Engineer: What is the target, and what are we starting from?

Analyst: It is a DUF385 domain-containing protein from Nocardia stercoris, possibly one domain of it. The binder is a nanobody, a single antibody domain that binds mainly through three loops, CDR1 to CDR3. Both chains are numbered sequentially.

Engineer: Here are the two sequences.
Target: MRIQRAANWVVTRLLRSPLAGGPGRSLILLHVVGRKSGKKYDVPVAYVRDGDELVIGSPFGWMRNLRTGEPLAVHYLGRPHTADVVVHTAADAVAADYTVICRGNKQFASFNNIRLDATGNPDTGDLRAAWELGARSARLRIR
Starting binder: QVQLVESGGGLVQPGRSLRLSCAASGYITEHFEMAWYRQAPGKQRELVASILGNDYTDYADSVKGRFTISRDNGKNTVYLQMNSLKPEDTAVYYCNVSFLGYWGQGTQVTVSS

Computed backbone of the complex, before any changes:
């Protein structure tokens, strides 16, 4: 799939609209604040629902800006919300969350170099390797 | 429609430098986290560096102090400055927008005497 300037603009505006979460998309827009600058960033991330929680994961620096117990402004299904956040950094907790995400999103597994077996379960060695390379996870509870 | 085009790879001697470029369409570099990955033959693709705005850069331990990620939003381009190159840095280098999960063809970097 190709990304164009117009497509990037449209994705951001769709995530702020009631049409967010349309067919084939499970994206939430996080409103992340830079801890040094105070600058606001809009970060689209894939999520998988697990009961009342949305599970996300990333090895990237914005993920380290999230804090357990600090509410996070989001756009979820096109509407502004505040989410309660629990961040996981320990290997077993991250592996458990990544297992949920990988079972619910094969593209996420492929992007993160996590092989799935015939039943859709992620390879435990690949999960550990992802964690060693900086993978973190969070669980969001939308208020 | 063109998403991401990596360039700047080549064959260099150990200790030399290369600068990789990732030209993107739209306002990608200003609004989204951008990253460089690399994949050596027979190895899994690994994260090398990432950048979000002016606040966050991050590096794999193996490249800290040698590589620098940067961006020029006016040109919608992300760069990877690679100094003090080692044979272990030999790989195809890919740039990516983290949430989209797509890969281009990459650019080959070969460090060999």
């Amino acid at each position: 799939m190709r990304i164009q300037r117009a497509a990037n603009w449209v994705v951001t505006r769709l995530l702020r609209s009631p049409l967010a979460g349309g067919p084939g998309r499970s994206l939430i827009l996080l409103h992340v604040v830079g801890r040094k600058s105070g600058k606001k960033y809009d970060v689209p991330v894939a999520y998988v629902r697990d009961g009342d929680e949305l599970v996300i994961g990333s090895p990237f620096g914005w993920m380290r800006n999230l804090r357990t117990g600090e509410p996070l402004a989001v756009h979820y299904l096109g509407r502004p919300h505040t989410a309660d956040v629990v961040v996981h950094t320990a290997a077993d907790a991250v592996a458990a969350d990544y297992t949920v995400i990988c079972r619910g999103n094969k593209q996420f597994a492929s992007f993160n170099n996590i092989r799935l077996d015939a039943t859709g379960n992620p390879d435990t060695g690949d999960l550990r390797a992802a964690w060693e390379l900086g993978a973190r996870s969070a669980r969001l509870r939308i208020r | 429609q063109v998403q991401l085009v990596e360039s700047g790879g080549g064959l260099v001697q150990p200790g030399r430098s290369l600068r990789l470029s990732c030209a993107a369409s739209g306002y990608i570099t200003e609004h989204f986290e951008m990253a460089w990955y690399r994949q050596a033959p027979g190895k899994q693709r690994e994260l090398v560096a990432s950048i979000l705005g002016n606040d966050y850069t991050d590096y794999a331990d193996s490249v800290k102090g040698r590589f620098t990620i940067s961006r020029d939003n006016g040109k919608n381009t992300v760069y990877l400055q690679m100094n003090s190159l080692k044979p272990e840095d030999t790989a195809v280098y890919y740039c990516n927008v983290s949430f989209l999960g797509y890969w281009g063809q990459g650019t080959q970097v070969t460090v060999s005497s």

Analyst: Every structure and every verdict on binding here is computed from models, not measured.

Engineer: What does the site look like?

Analyst: It is mostly greasy, with polar spots. On the target, Pro44, Phe60, Trp62 and Phe111 offer hydrophobic surface, Tyr41 and Asn65 offer hydrogen bonds, and Lys39 and Arg64 carry positive charge. In the starting model, binder Asp58 pairs with target Arg64.

Engineer: First mutant: Asp55 to Leu in CDR2, with Tyr102 to Ile in CDR3. Is it worth pursuing for binding?

Analyst: No, it is predicted to bind worse. Asp55 hydrogen-bonds to target Ser37 and Tyr41, while Tyr102 has no steady contact. The mutant cannot be placed reliably, so its new contacts are unknown. A likely factor is that leucine cannot make Asp55's hydrogen bonds.

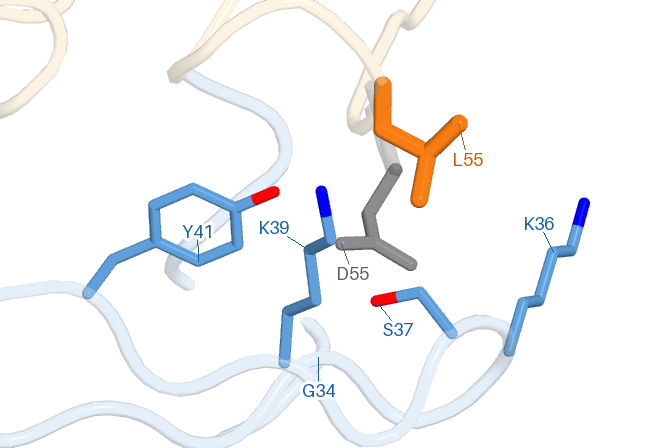
Asp55 to Leu, with target residues Gly34, Lys36, Ser37, Lys39 and Tyr41; the old side chain is gray, the new one orange and the target blue. Here and below, any dashes link polar atoms that lie close in one sampled model; the text counts only contacts that most of the models share.

Engineer: So the start remains the best design so far. How does Leu52 to Phe plus Asp55 to Asn, both in CDR2, stack up against it?

Analyst: Behind it, by prediction. Leu52 rests against target Tyr41 and Trp62, beside Asp55's hydrogen bonds. The model gives no trustworthy placement for either replacement. Asparagine is polar but uncharged, which may matter here; the bulkier Phe52 could equally be to blame.

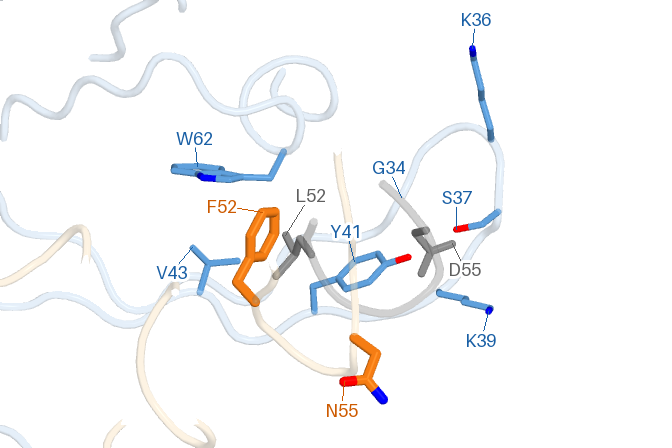
Leu52 to Phe and Asp55 to Asn, with target residues including Ser37, Lys39, Tyr41 and Trp62.

Engineer: Next, from the same start, Phe32 to Trp in CDR1 and Asp55 to Tyr. Does that sacrifice binding strength?

Analyst: Yes, some predicted strength is lost. Phe32 sits on target Pro44, and Asp55 is the hydrogen-bonding residue again. The new arrangement is too uncertain to read. Tyrosine swaps a small negative group for a large neutral ring, a plausible handicap at 55, but the tryptophan is not cleared.

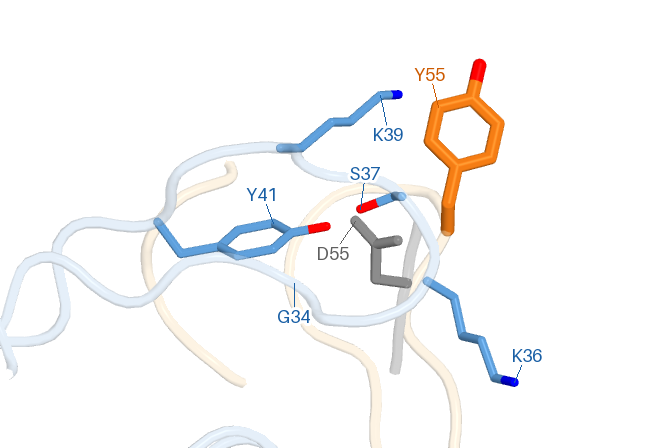
Asp55 to Tyr, with target residues Gly34, Lys36, Ser37, Lys39 and Tyr41.

Engineer: Keep Phe32 to Trp, but pair it with Gly53 to Ala in CDR2. Is that mutant worth pursuing?

Analyst: No, it is predicted to bind worse than the start. Phe32 covers Pro44, while Gly53 only grazes Tyr41. No dependable pose emerges. Tryptophan's extra size may be hard to fit at 32, though the alanine arrives with it.

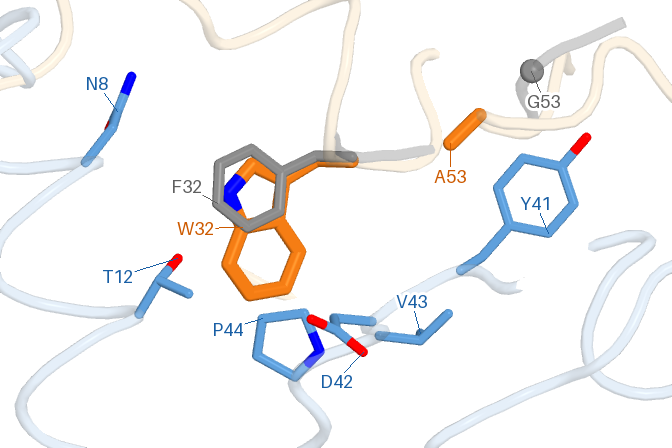
Phe32 to Trp and Gly53 to Ala, laid onto the earlier design's pose, with target residues including Tyr41, Asp42 and Pro44.

Engineer: And Asp55 to Tyr with its neighbor, Tyr56 to Thr? How does that compare with the best design so far?

Analyst: It ranks behind in the predictions. Tyr56 lies against target Gly34 and Asn65 and hydrogen-bonds to Asn65. The mutant's own contacts can't be trusted. Threonine is smaller and has no aromatic ring, so it probably covers less surface, but both positions changed.

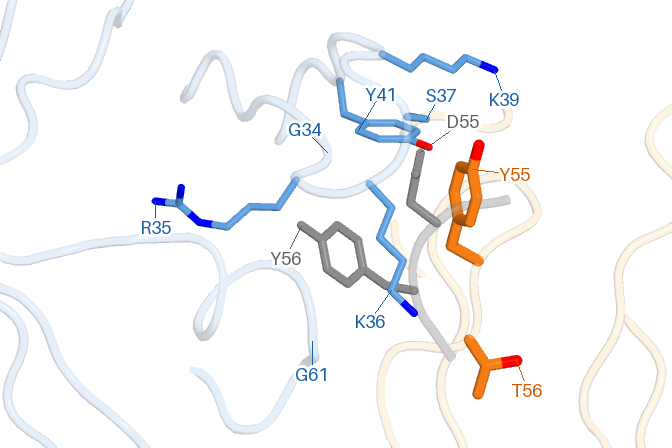
Asp55 to Tyr and Tyr56 to Thr, laid onto the earlier design's pose, with target residues including Ser37, Lys39, Tyr41 and Gly61.

Engineer: Still the start, then. Now CDR3: Gly101 to Phe and Tyr102 to Arg. Does this sacrifice binding strength?

Analyst: No, predicted strength improves by a large margin, and both mutations are carried forward. Gly101 merely brushes target Gln107; Phe101 settles against Ala46, Gln107, Phe108 and Phe111. Arg102 only skims Phe111. The pose also shifts, and Asp55 trades its Ser37 hydrogen bonds for a salt bridge with Lys39. The large aromatic ring on a greasy patch is the likeliest contributor, though the pair was not separated.

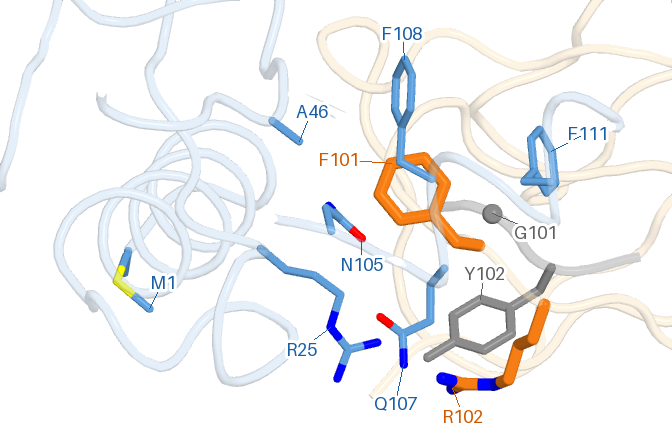
Gly101 to Phe and Tyr102 to Arg, with target residues including Ala46, Gln107, Phe108 and Phe111.

Engineer: On this new best design, try Phe32 to Tyr, Asp55 to Asn and Arg102 to Ser. Worth pursuing?

Analyst: No, it is predicted to bind far worse. Tyr32 still covers Pro44, and Ser102, like Arg102, scarcely meets Phe111. Asn55 loses the salt bridge with Lys39 and the hydrogen bond to Tyr41, keeping only marginal contact. Losing the negative charge beside a lysine is a reasonable explanation, but not an isolated one.

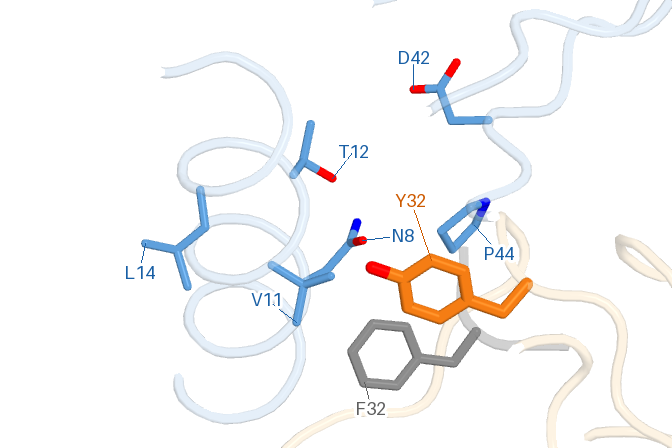
Phe32 to Tyr, with target residues including Leu14, Asp42 and Pro44.

Engineer: Three CDR3 mutations next: Ser98 to Asp, Phe99 to His and Phe101 to Gly. How do they stack up?

Analyst: Far behind the best design so far, by prediction. Ser98 touches target Phe60, Phe99 covers Leu27 and Pro44, and Phe101 fills the patch around Phe108 and Phe111. The mutant's pose is unreliable. Together the changes trade greasy surface for charge, polarity or nothing, which probably suits this region poorly.

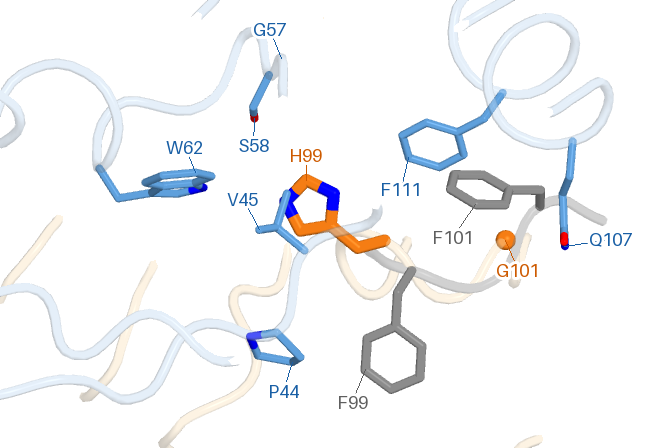
Phe99 to His and Phe101 to Gly, with target residues including Pro44, Trp62, Gln107 and Phe111.

Engineer: In CDR1, Thr29 to Ile and Ala35 to Tyr. Does that pair sacrifice binding strength?

Analyst: Yes, and the predicted loss is large. Thr29 has no steady contact, whereas Ala35 sits against target Phe60. Where the new side chains go is unclear. Tyrosine is much bigger than alanine and may crowd that spot.

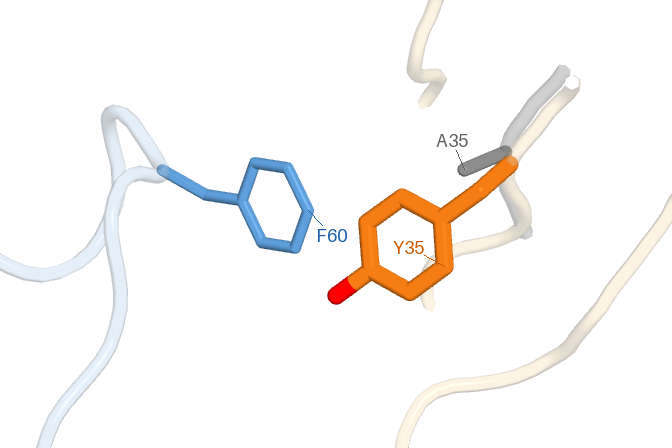
Ala35 to Tyr, with target residue Phe60.

Engineer: What about Asp55 to Arg and Ser98 to Thr? Is that mutant worth pursuing?

Analyst: No, predicted binding is far worse. Asp55 currently pairs with target Lys39, and Ser98 touches Phe60. The model cannot settle the mutant's contacts. Arginine would put positive charge near a lysine, so repulsion is a fair suspicion, with threonine's share unknown.

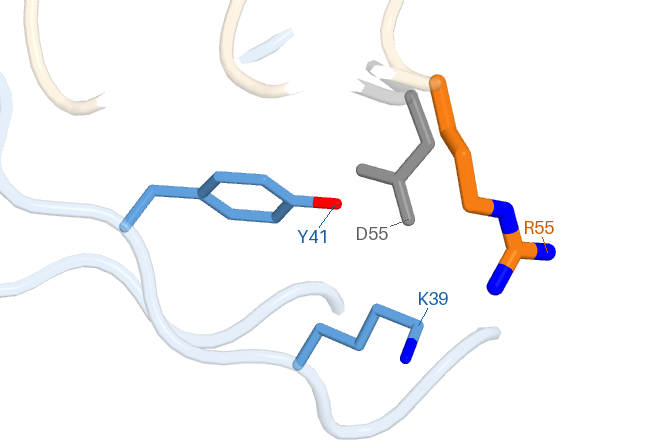
Asp55 to Arg, with target residues Lys39 and Tyr41.

Engineer: Then Gly53 to Leu in CDR2 with Phe99 to Met in CDR3. How does it compare?

Analyst: Far behind, according to the predictions. Gly53 makes only slight contact with Tyr41; Phe99 lies on Leu27 and Pro44. With no reliable pose, the contacts don't explain the drop. Methionine is still hydrophobic, so lost greasiness alone is not an obvious answer.

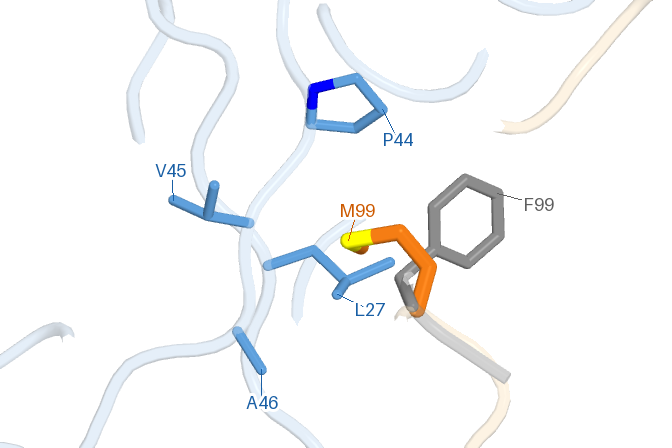
Phe99 to Met, with target residues Leu27, Pro44, Val45 and Ala46.

Engineer: Tyr56 to Ala and Phe101 to Tyr, then. Any sacrifice in binding strength?

Analyst: Yes, a large one is predicted. Tyr56 now touches target Tyr41, Gly61 and Trp62, with hydrogen bonds to Gly61's backbone and to Asn65. Phe101 fills its hydrophobic patch. The replacements can't be placed confidently, but alanine has neither the ring nor the hydroxyl of Tyr56, a probable cost. Tyr101's part stays open.

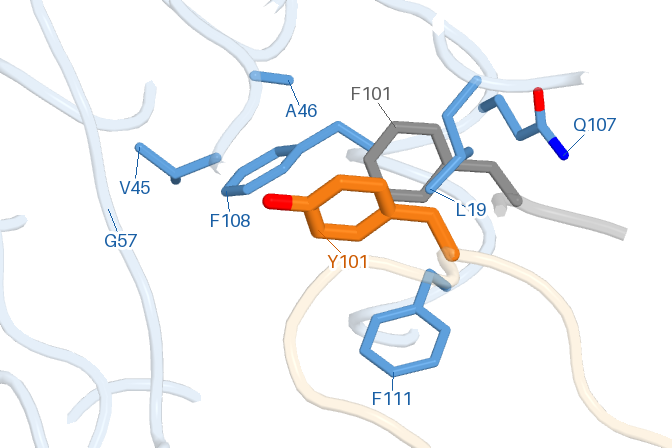
Phe101 to Tyr, with target residues including Ala46, Gln107, Phe108 and Phe111.

Engineer: The best design so far still carries just Phe101 and Arg102. Add Thr29 to Ser, His31 to Tyr and Ser98 to Ala. Worth pursuing?

Analyst: Yes, it is predicted to bind better, and all three mutations stay. His31 contacts and hydrogen-bonds to target Asp42; Tyr31 keeps the contact and adds Ala7 and Val11. Ala98 stays on Phe60, and residue 29 remains without steady contact. The larger aromatic side chain at 31 may help by covering more greasy surface, although the pose shifts and the three are not separated.

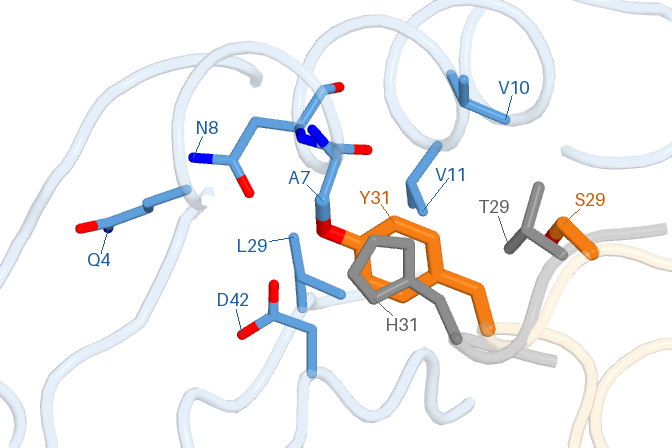
Thr29 to Ser and His31 to Tyr, with target residues including Ala7, Val11 and Asp42.

Engineer: On top of that, Glu33 to Gln in CDR1 and Phe99 to Pro in CDR3. How does this stack up?

Analyst: Ahead of the best design so far, by prediction, so both mutations are kept. Gln33 stays on Phe60 but loses Glu33's hydrogen bond to Trp62. Pro99 retains Leu27 and Pro44. Nearby, Tyr31 gains contact with Pro44 and Ala98 with Phe111. Proline's rigidity may suit the loop, but the contacts don't settle which mutation helps.

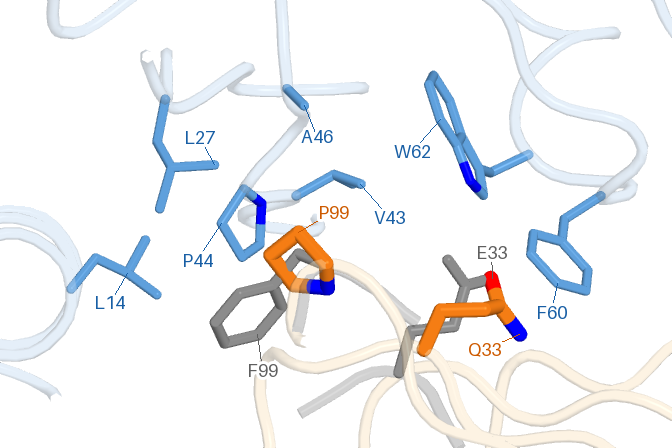
Glu33 to Gln and Phe99 to Pro, with target residues including Leu27, Pro44, Phe60 and Trp62.

Engineer: Now Tyr56 to Phe, with Pro99 returned to Phe. Does that sacrifice binding strength?

Analyst: Yes, predicted strength falls. Phe56 still touches Tyr41, Gly61 and Trp62 but loses the hydrogen bonds to Gly61's backbone and Asn65. Phe99 covers the same Leu27 and Pro44 as Pro99 does. The missing hydroxyl at 56 is a likely cost, while the change at 99 could also contribute.

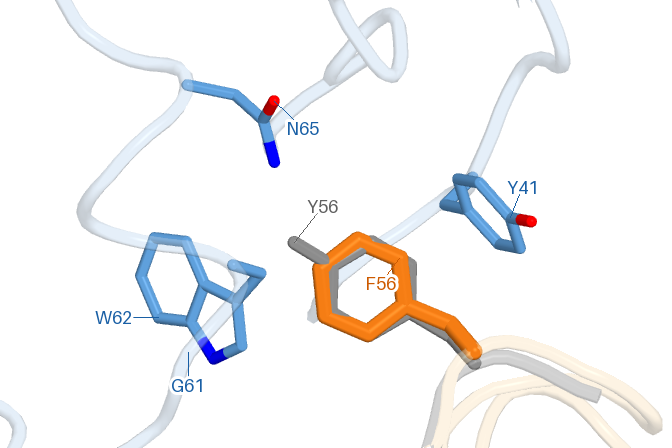
Tyr56 to Phe, with target residues Tyr41, Gly61, Trp62 and Asn65.

Engineer: So Tyr56 and Pro99 stay. Last, Tyr31 to Leu and Arg102 to Tyr. Is it worth pursuing for binding?

Analyst: Not for binding; it is predicted to be about the same, and the best design is unchanged. Leu31 keeps Asp42 and Pro44 but gives up Val10. Tyr102, like Arg102, only skims Gln107 and Phe111. Leucine is probably greasy enough to stand in for tyrosine here.

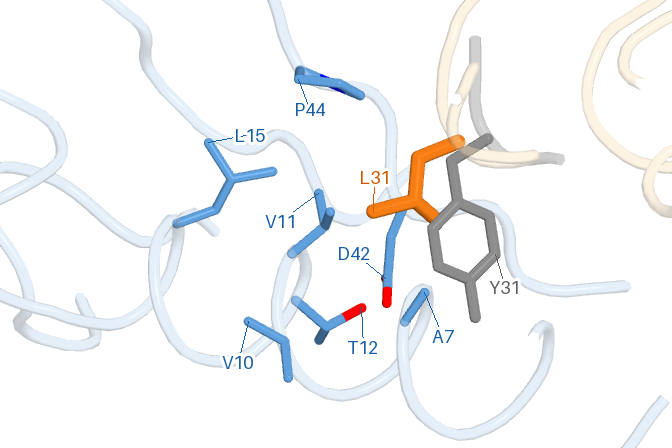
Tyr31 to Leu, with target residues including Val10, Asp42 and Pro44.

Engineer: Which design finishes on top?

Analyst: The one carrying Ser29, Tyr31, Gln33, Ala98, Pro99, Phe101 and Arg102. It is predicted to bind far better than the start.
Final binder: QVQLVESGGGLVQPGRSLRLSCAASGYISEYFQMAWYRQAPGKQRELVASILGNDYTDYADSVKGRFTISRDNGKNTVYLQMNSLKPEDTAVYYCNVAPLFRWGQGTQVTVSS

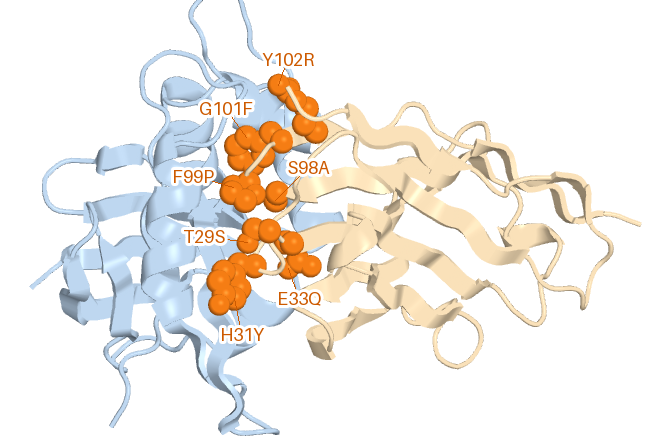
The whole final complex, with the target pale blue, the binder pale orange and the side chains that differ from the start as orange spheres.

Engineer: What does this target want from a binder?

Analyst: The predictions favor a large aromatic at 101, where Phe101 meets Ala46, Gln107, Phe108 and Phe111. They favor a negative charge at 55, facing Lys39: leucine, asparagine, tyrosine and arginine all appear in weaker mutants, always with a partner mutation. At 56 they favor tyrosine, for both its ring and its hydrogen bonds; threonine, alanine and phenylalanine all coincide with losses.

Around Pro44, phenylalanine at 32 is the safe choice, since mutants with tryptophan or tyrosine there rank lower. Position 31 accepts tyrosine or leucine. Proline at 99 is favored, though never tested alone. Against Phe60, small residues suit 35 and 98, and glutamine is tolerated at 33. Asp58, paired with Arg64, is untested but worth keeping.

What to avoid is positive charge near Lys39, bulk at 35, and polar or charged replacements along the greasy CDR3 surface. Position 102 makes little contact, so it looks like a poor place to seek gains. Most mutations came in groups, so these are leanings to test one at a time.